Biochemist: What is the target, and where does the binder sit?

Structural biologist: It is a HEPN AbiU2-like domain-containing protein from Sphingomonadaceae, possibly just one domain of it. The site is a largely helical surface with an adjoining loop. Every structure and binding outcome here comes from computation rather than measurement.

Biochemist: The target sequence is: MIELTPENIQHIRTNELPKRQSEMFHDVGYFITWYSVAELGITALLAVASGSRDLIKFDILCGGMDCRVKIERLRKCVNATSKIGKNLDARLKYMDEKARPIRNRLAHSSLTHAESGPQRYYASSIASLPWKELGMDNPAPSNPPITIMPEQLLGWGTWFNHFYMDLSQAFNLAIATGEFEIKNPTTKVPSANRANNPARVARAKRNKPSQKYQQ

The starting design, a 71-residue minibinder, is: MSKEILSPKLLSLFFVVNFQAQLAAETGDFEGALKIYEKFKERAETANLKELAEIGMESVKRQRRKKYGED

Predicted starting complex, target first:
Amino acid sequence: MIELTPENIQHIRTNELPKRQSEMFHDVGYFITWYSVAELGITALLAVASGSRDLIKFDILCGGMDCRVKIERLRKCVNATSKIGKNLDARLKYMDEKARPIRNRLAHSSLTHAESGPQRYYASSIASLPWKELGMDNPAPSNPPITIMPEQLLGWGTWFNHFYMDLSQAFNLAIATGEFEIKNPTTKVPSANRANNPARVARAKRNKPSQKYQQ
Amino acid sequence: MSKEILSPKLLSLFFVVNFQAQLAAETGDFEGALKIYEKFKERAETANLKELAEIGMESVKRQRRKKYGED
Repeated sequence: MIELTPENIQHIRTNELPKRQSEMFHDVGYFITWYSVAELGITALLAVASGSRDLIKFDILCGGMDCRVKIERLRKCVNATSKIGKNLDARLKYMDEKARPIRNRLAHSSLTHAESGPQRYYASSIASLPWKELGMDNPAPSNPPITIMPEQLLGWGTWFNHFYMDLSQAFNLAIATGEFEIKNPTTKVPSANRANNPARVARAKRNKPSQKYQQ
Repeated sequence: MSKEILSPKLLSLFFVVNFQAQLAAETGDFEGALKIYEKFKERAETANLKELAEIGMESVKRQRRKKYGED
């Protein structure tokens, strides 16, 4: 077990990582950090969509949902007929289809980098590791690692910088103008739905009586 | 890439600020809402973060004008 002294911590951070490994750590960290900020903004906007008056309580009850579920539910509340709503819906779809798979791959794979030439990152499962280099047979061959380009990770950071403006604008409009129309999910109360719909915060209905039929 | 790099901490905090200020405005406390944005704007390190606060403040001012009929 490595001893985590202040000197060892400083060594890990500043001096002795090979350049290519340091670049990989930076690019992954950059992507994950900005992805996580975007997801936090999505959670807060979903709280608005549910009519919550208490962001902390909403986060405790619903904030732990998979990002895919948050996006899916938020998109059902977005008024895609307006310019702002259409843009938000498209960006949520794009994030869900393109960024989320990258994030999931980074979180659940062994990451390595190219030893020479143009930089590339490889996300490996157990089956795609180089078992034969250690004289072992691989019982599940033909599962190659997935290649991730540094430009993909860095480019998403730029994309998220634009996305936070869309989230903020949607906040302002959801309350003030109804451009972010929240449909009334409980005009009829199916008994089976209440037990399995944690996104339905009990208070949501009281905050949005005027939004239910503006389509 | 001449755009300023946003602070993840301040941007994360802004989503909370925006929620609380817009909730205050919804309940009619427009001055409280504006003050929340003003405090964030004073701490904002970049023009982009200040712009976020200004957008929120303009939204609150529009809501106030709508409620009191002041145009």

How do they meet?

Structural biologist: The binder's first helix runs from target Trp34 and Tyr164, past Leu40 and Gly41, to Arg53 in the loop. Its third helix rests on target Met165, Asn172 and Ala176. Each round mutates the parent, meaning the best binder so far.

Biochemist: Is the L6A, S12E, E26L variant going to bind worse?

Structural biologist: Yes, it is predicted to be worse, and has no reliable pose. Binder Leu6 lies against target Trp34 and Tyr164, Ser12 grazes target Val37 and Leu40, and Glu26 forms a salt bridge with target Arg53. Shrinking the first, charging the second or neutralizing the third could each cost something.

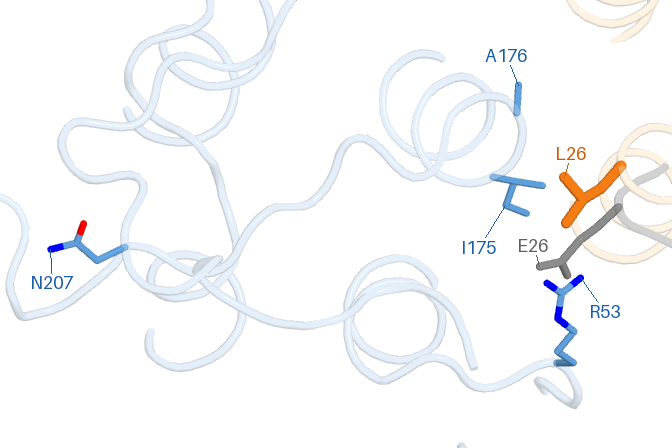
E26L near target Arg53, Ile175 and Ala176, with the old side chain gray, the new one orange and target residues blue. Here and below, any dashes link polar atoms that lie close in one sampled model; the discussion ignores those that don't recur across predictions.

Biochemist: Tell me whether L11P with L52E leaves binding better or worse.

Structural biologist: Far worse, by prediction, with no dependable pose. Binder Leu11 sits against target Val37 and Tyr164, and Leu52 against target Met165. Proline may disrupt the first helix, while glutamate puts a charge at a greasy contact.

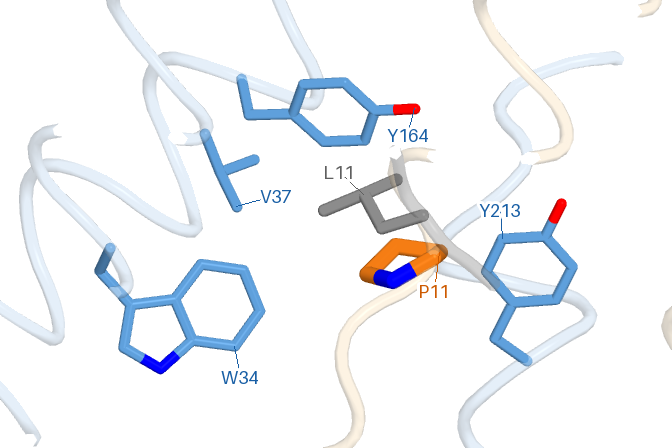
L11P with target Trp34, Val37 and Tyr164.

Biochemist: Assuming the A25V, T27D, R62A variant were built, would it beat the parent?

Structural biologist: Most likely, yes, so it becomes the parent. Binder Thr27 only brushes target Arg53, whereas Asp27 forms a salt bridge with it. Val25 reaches target Ile175, which Ala25 does not, and position 62 has no stable contact either way. The new contacts plausibly outweigh the loss of binder Gln22's hydrogen bond to target Asn172.

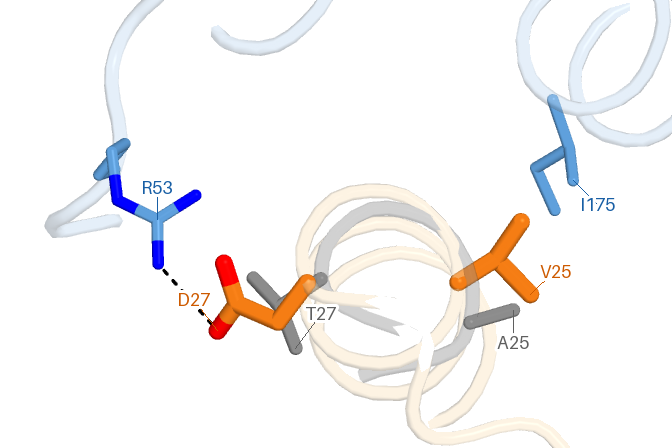
T27D and A25V with target Arg53 and Ile175.

Biochemist: Suppose I say F15Q with L23V impairs recognition. True?

Structural biologist: True, according to the prediction, which settles on no clear pose. Binder Phe15 covers target Leu40, Gly41, Tyr164 and Leu167, and Leu23 leans on target Arg53. Polar glutamine seems a poor match for that hydrophobic patch, though the mutations aren't separated.

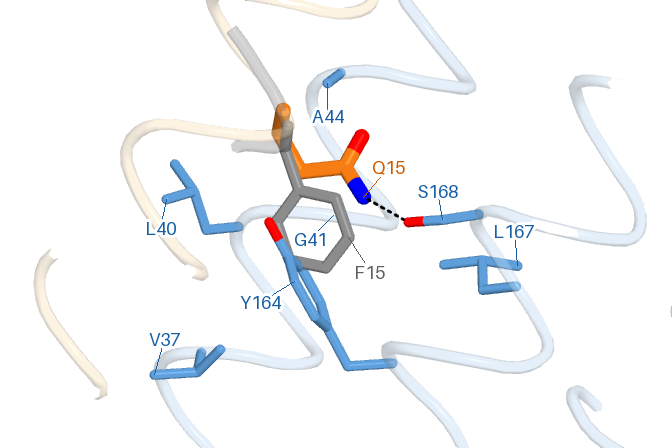
F15Q with target Leu40, Gly41, Tyr164 and Leu167.

Biochemist: Is D27Y with Y37Q deleterious?

Structural biologist: Yes, severely so in the model, and the pose is uncertain. Tyrosine cannot replace binder Asp27's salt bridge to target Arg53. Binder Tyr37, in the second helix, only skims target Asn172 and Ile175, but changing it might disturb the binder's own fold.

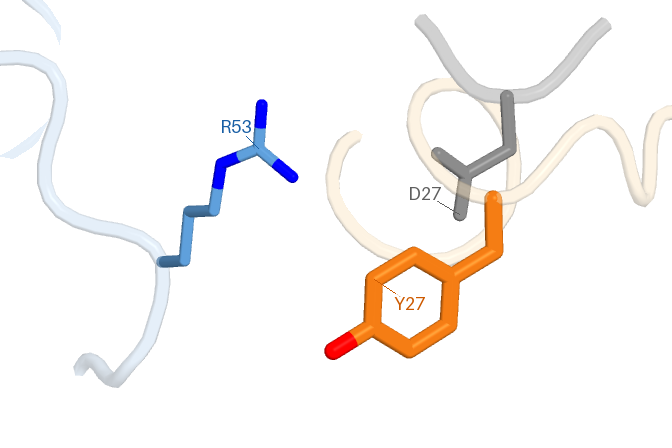
D27Y with target Arg53.

Biochemist: Should the F19M, D27R, S59E variant keep, gain or lose binding?

Structural biologist: It is expected to lose a great deal, and no trustworthy pose emerges. Binder Phe19 nestles among target Ala47, Val48, Arg53, Asp54 and Leu55, and Ser59 meets target Asn172. Methionine gives up the ring, glutamate adds bulk and charge, and binder Arg27 could repel target Arg53.

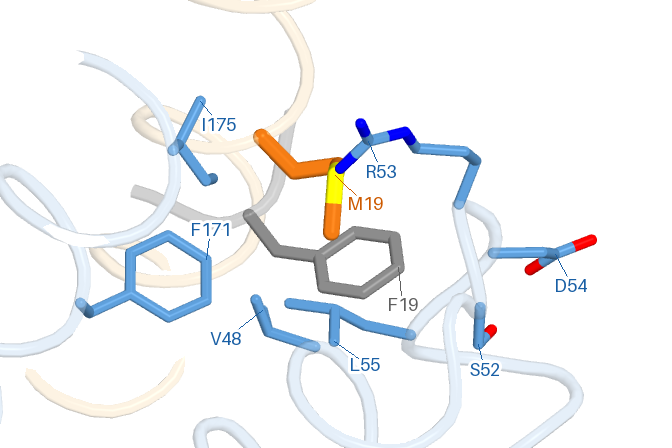
F19M with target Val48, Arg53, Asp54 and Leu55.

Biochemist: Is the L6V, F15M variant going to bind worse?

Structural biologist: No, it is predicted to be far better, and both mutations carry forward. Binder Leu6 by now hardly reaches target Trp34, but Val6 contacts target His162 and Met165 and makes a backbone hydrogen bond to Asn161. Binder Met15 keeps target Leu40, Gly41 and Tyr164, trading Leu167 for Ala44. Its flexibility may let the helix settle differently.

The pose does shift. Binder Glu4 gains a backbone hydrogen bond to target His162, while binder Asn18 leaves target Phe171. Neither mutation can be credited alone.

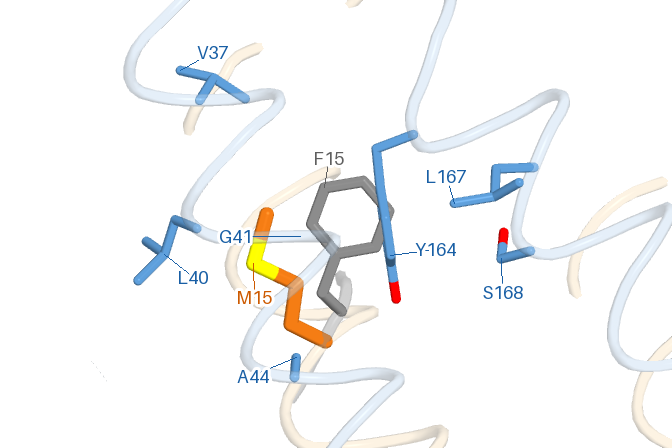
F15M with target Leu40, Gly41, Ala44, Tyr164 and Leu167.

Biochemist: Do L49F, I55D and E58R together leave binding better or worse?

Structural biologist: Neither; predicted binding is about equal, so the parent stays. In the third helix, binder Asp55 gives up isoleucine's contact with target Leu173 but adds a hydrogen bond to Gln169, perhaps an even trade. Binder positions 49 and 58 lose only glancing contacts with target Met165 and Ala176.

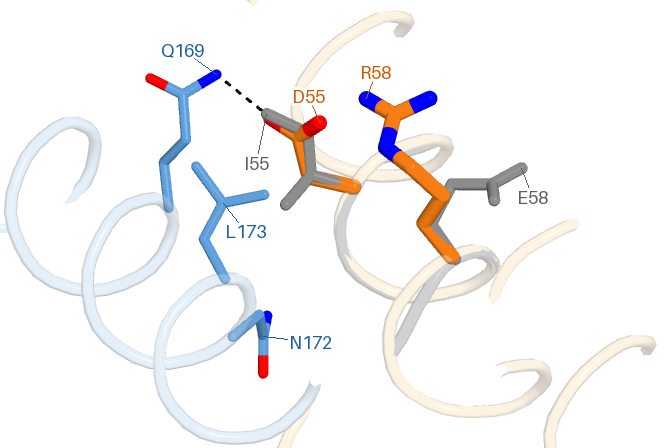
I55D and E58R with target Gln169, Asn172 and Leu173.

Biochemist: If built, would the F14K, E51K, E58R variant beat the parent?

Structural biologist: Probably not; it is predicted to fall far short. Binder Lys14 hydrogen-bonds to target Ser168, replacing phenylalanine's contact with Tyr164. Binder positions 51 and 58 lose marginal contacts, and binder Glu4 and Val6 let go of target His162. E58R was also in the neutral round, so I suspect the lysines, particularly the one displacing an aromatic ring.

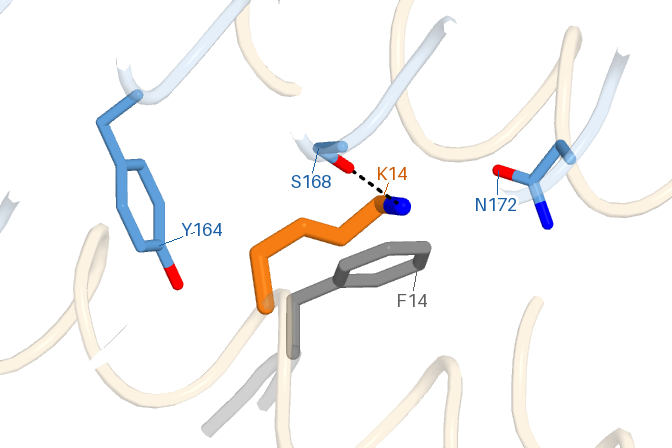
F14K with target Tyr164, Ser168 and Asn172.

Biochemist: K3R with L23V would impair recognition. True?

Structural biologist: Not true; modelled recognition improves, and this is the new parent. Binder Lys3, in the N-terminal loop, just grazes target Thr158 and His162. Arg3 lies against His162 and forms a salt bridge with target Asp166, which suits its flat, charged tip. Binder Val23 keeps leucine's contact with target Arg53, and as the pose shifts, binder Gln22 reaches target Ile182. The salt bridge is a plausible, though untested, explanation.

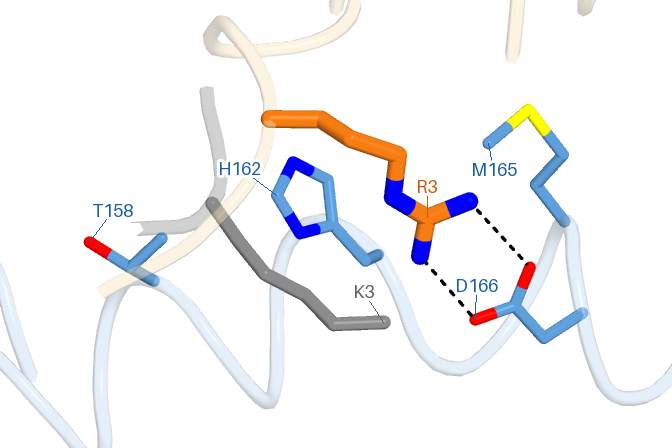
K3R with target Thr158, His162 and Asp166.

Biochemist: Is the combination of E26V, Y37R and E51R deleterious?

Structural biologist: Yes, it is computed to be. Binder Val26 loses glutamate's salt bridge to target Arg53, while positions 37 and 51 remain at the fringe. The pose moves, and binder Met15 loses a backbone hydrogen bond to target Tyr164. The missing acid is the most direct suspect.

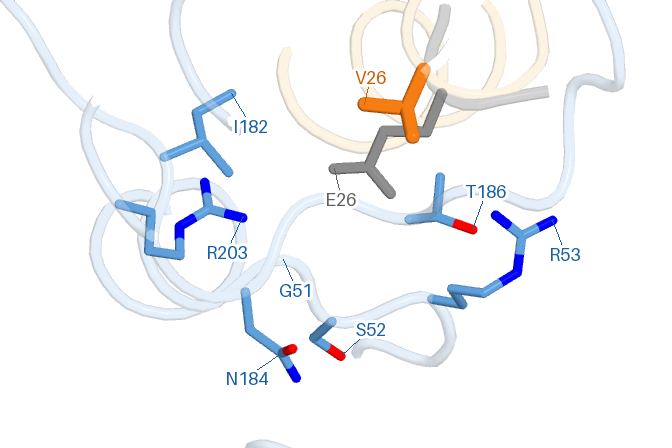
E26V with target Gly51, Ser52 and Arg53.

Biochemist: Is the R3H, F19K variant expected to keep, gain or lose binding?

Structural biologist: Likely to lose it, by a wide margin. Shorter binder His3 drops the bridge to target Asp166 and scarcely meets His162. Binder Lys19 retains much of phenylalanine's surroundings and hydrogen-bonds to the backbone of target Ser52, but brings positive charge beside Arg53. In the shifted pose, a new bridge from binder Lys66 to target Glu181 apparently cannot compensate.

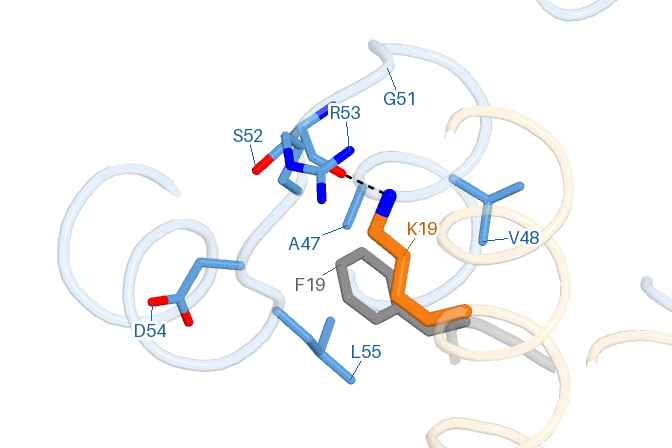
F19K with target Val48, Ser52, Arg53 and Leu55.

Biochemist: Is the P8K, F14Y, E26D variant going to bind worse?

Structural biologist: Yes, far worse in the prediction. Binder Asp26 keeps the charge but loses the bridge to target Arg53, presumably for lack of reach. Binder Tyr14 leaves target Tyr164 for Ser168 and a hydrogen bond to Asn172, and binder Lys8 adds target Thr33 and Val37 to proline's contact with Trp34. Despite those additions, the pose shifts and binder Met15 comes off target Leu40 and Gly41.

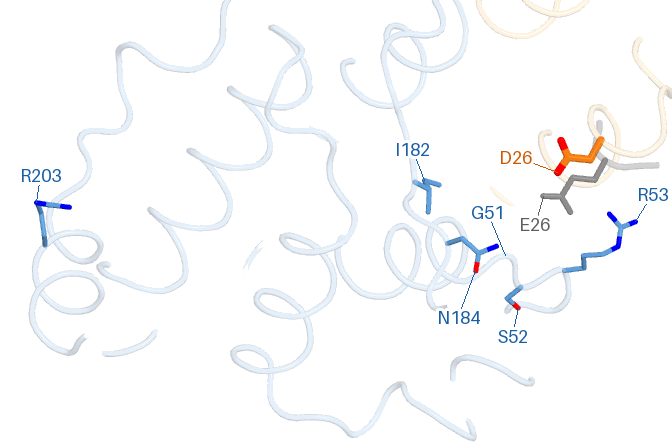
E26D with target Gly51, Ser52 and Arg53.

Biochemist: Tell me whether M15F, V23L and D27T leave binding better or worse.

Structural biologist: Much worse, as modelled. All three restore starting residues. Binder Thr27 loses the bridge to target Arg53, though Leu23 still touches that arginine. Binder Phe15 covers methionine's patch plus target Val37, but lacks the backbone hydrogen bond to Tyr164, and the pose moves. This fits the earlier gains without apportioning them.

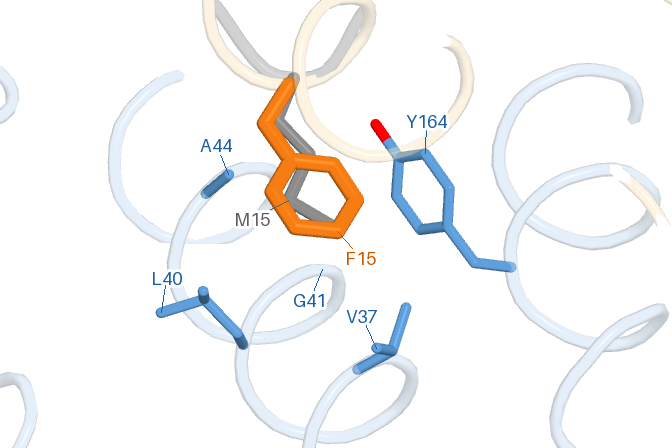
M15F with target Val37, Leu40, Gly41, Ala44 and Tyr164.

Biochemist: Assuming the R3L, F19S variant were built, would it beat the parent?

Structural biologist: Probably not; it falls far short in the prediction and has no convincing pose. Leucine cannot replace binder Arg3's bridge to target Asp166, and serine is probably too small for the space binder Phe19 fills between target Val48 and Leu55.

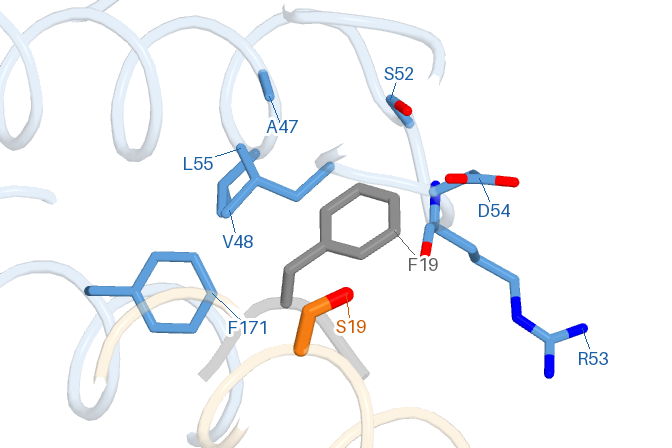
F19S with target Ala47, Val48, Arg53 and Leu55.

Biochemist: R3N with L11R would impair recognition. True?

Structural biologist: True, and the predicted loss is large. Binder Asn3 holds no stable contact. Binder Arg11 abandons leucine's hydrophobic partners, target Val37 and Tyr164, to hydrogen-bond with Asn161 and touch Met165. The pose shifts and binder Glu4 and Val6 lose their backbone hydrogen bonds, suggesting that the N-terminal loop is dislodged.

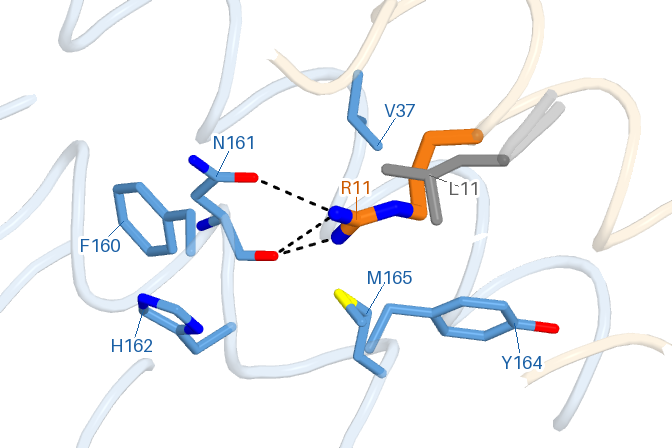
L11R with target Val37, Asn161, Tyr164 and Met165.

Biochemist: Is L11Q with E26D deleterious?

Structural biologist: Yes, binding is predicted to weaken. Binder Gln11 also leaves target Val37 and Tyr164, for a hydrogen bond to the backbone of Asn161. Binder Asp26 again fails to bridge to target Arg53, and the pose moves. One new polar contact seems insufficient repayment.

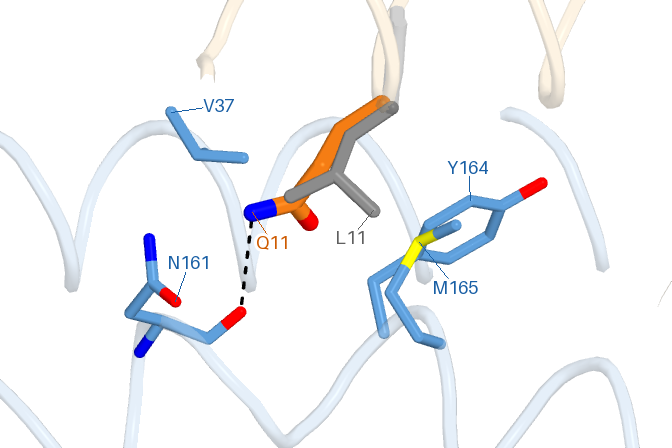
L11Q with target Val37, Asn161 and Tyr164.

Biochemist: Should the R3Q, V16F variant keep, gain or lose binding?

Structural biologist: It is expected to lose heavily. Binder Gln3 has no bridge to target Asp166 and only brushes His162. Binder Phe16 presses on target Leu55 and Ile56, where valine merely grazes Leu55. That bulk may lever the helix aside, since binder Phe14 leaves target Tyr164 and binder Met15 leaves target Leu40.

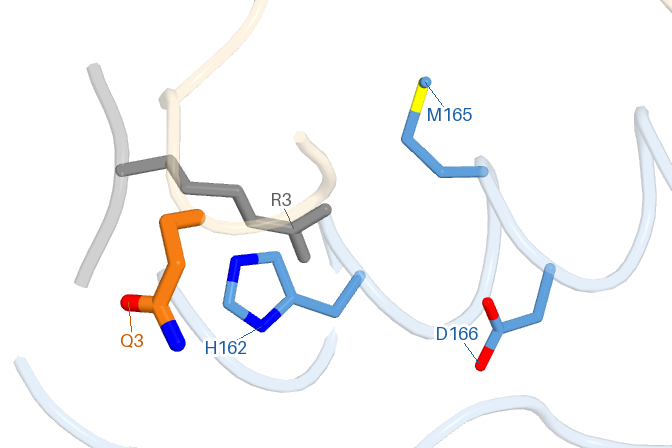
R3Q with target His162, Met165 and Asp166.

Biochemist: Which design is best overall?

Structural biologist: The parent carrying K3R, L6V, F15M, L23V, A25V, T27D and R62A. It is predicted to bind far better than the start, with a confidently modelled interface.

Its sequence is: MSREIVSPKLLSLFMVVNFQAQVAVEDGDFEGALKIYEKFKERAETANLKELAEIGMESVKAQRRKKYGED

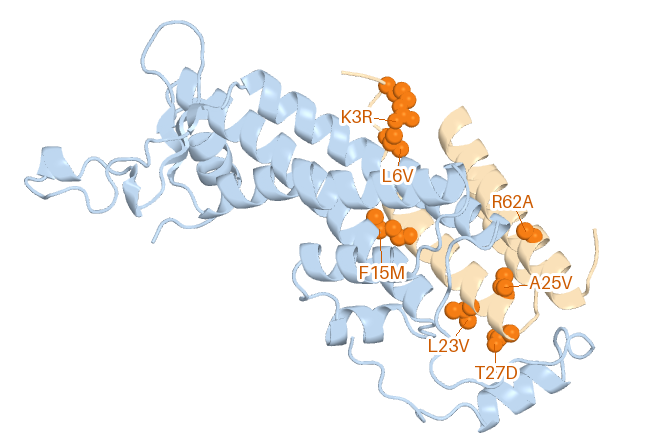
The final complex, with the target pale blue, the binder pale orange and side chains that differ from the start as orange spheres.

Biochemist: So what does this target want from a binder?

Structural biologist: The predictions favor a hydrophobic first helix with charged anchors at both ends, though mutations always came in groups, so each preference is an inference. Binder Leu11 and Phe14 suit the surface around target Tyr164, flexible Met15 suits target Leu40, Gly41 and Ala44, and aromatic Phe19 fits beside target Val48 and Leu55.

At one end, binder Arg3 pairs with target Asp166, while the backbone at Glu4 and Val6 holds target His162 and Asn161. At the other, binder Glu26 and Asp27 both engage target Arg53. The third helix adds support along target Gln169 and Asn172, and appears to tolerate an acid at binder position 55.

The predictions argue against shortening or neutralizing the binder's charged anchors, placing positive charge near target Arg53, or adding bulk at binder position 16. They also disfavor proline at binder position 11 and polar replacements at 11, 14, 15 or 19, even ones that make a new hydrogen bond.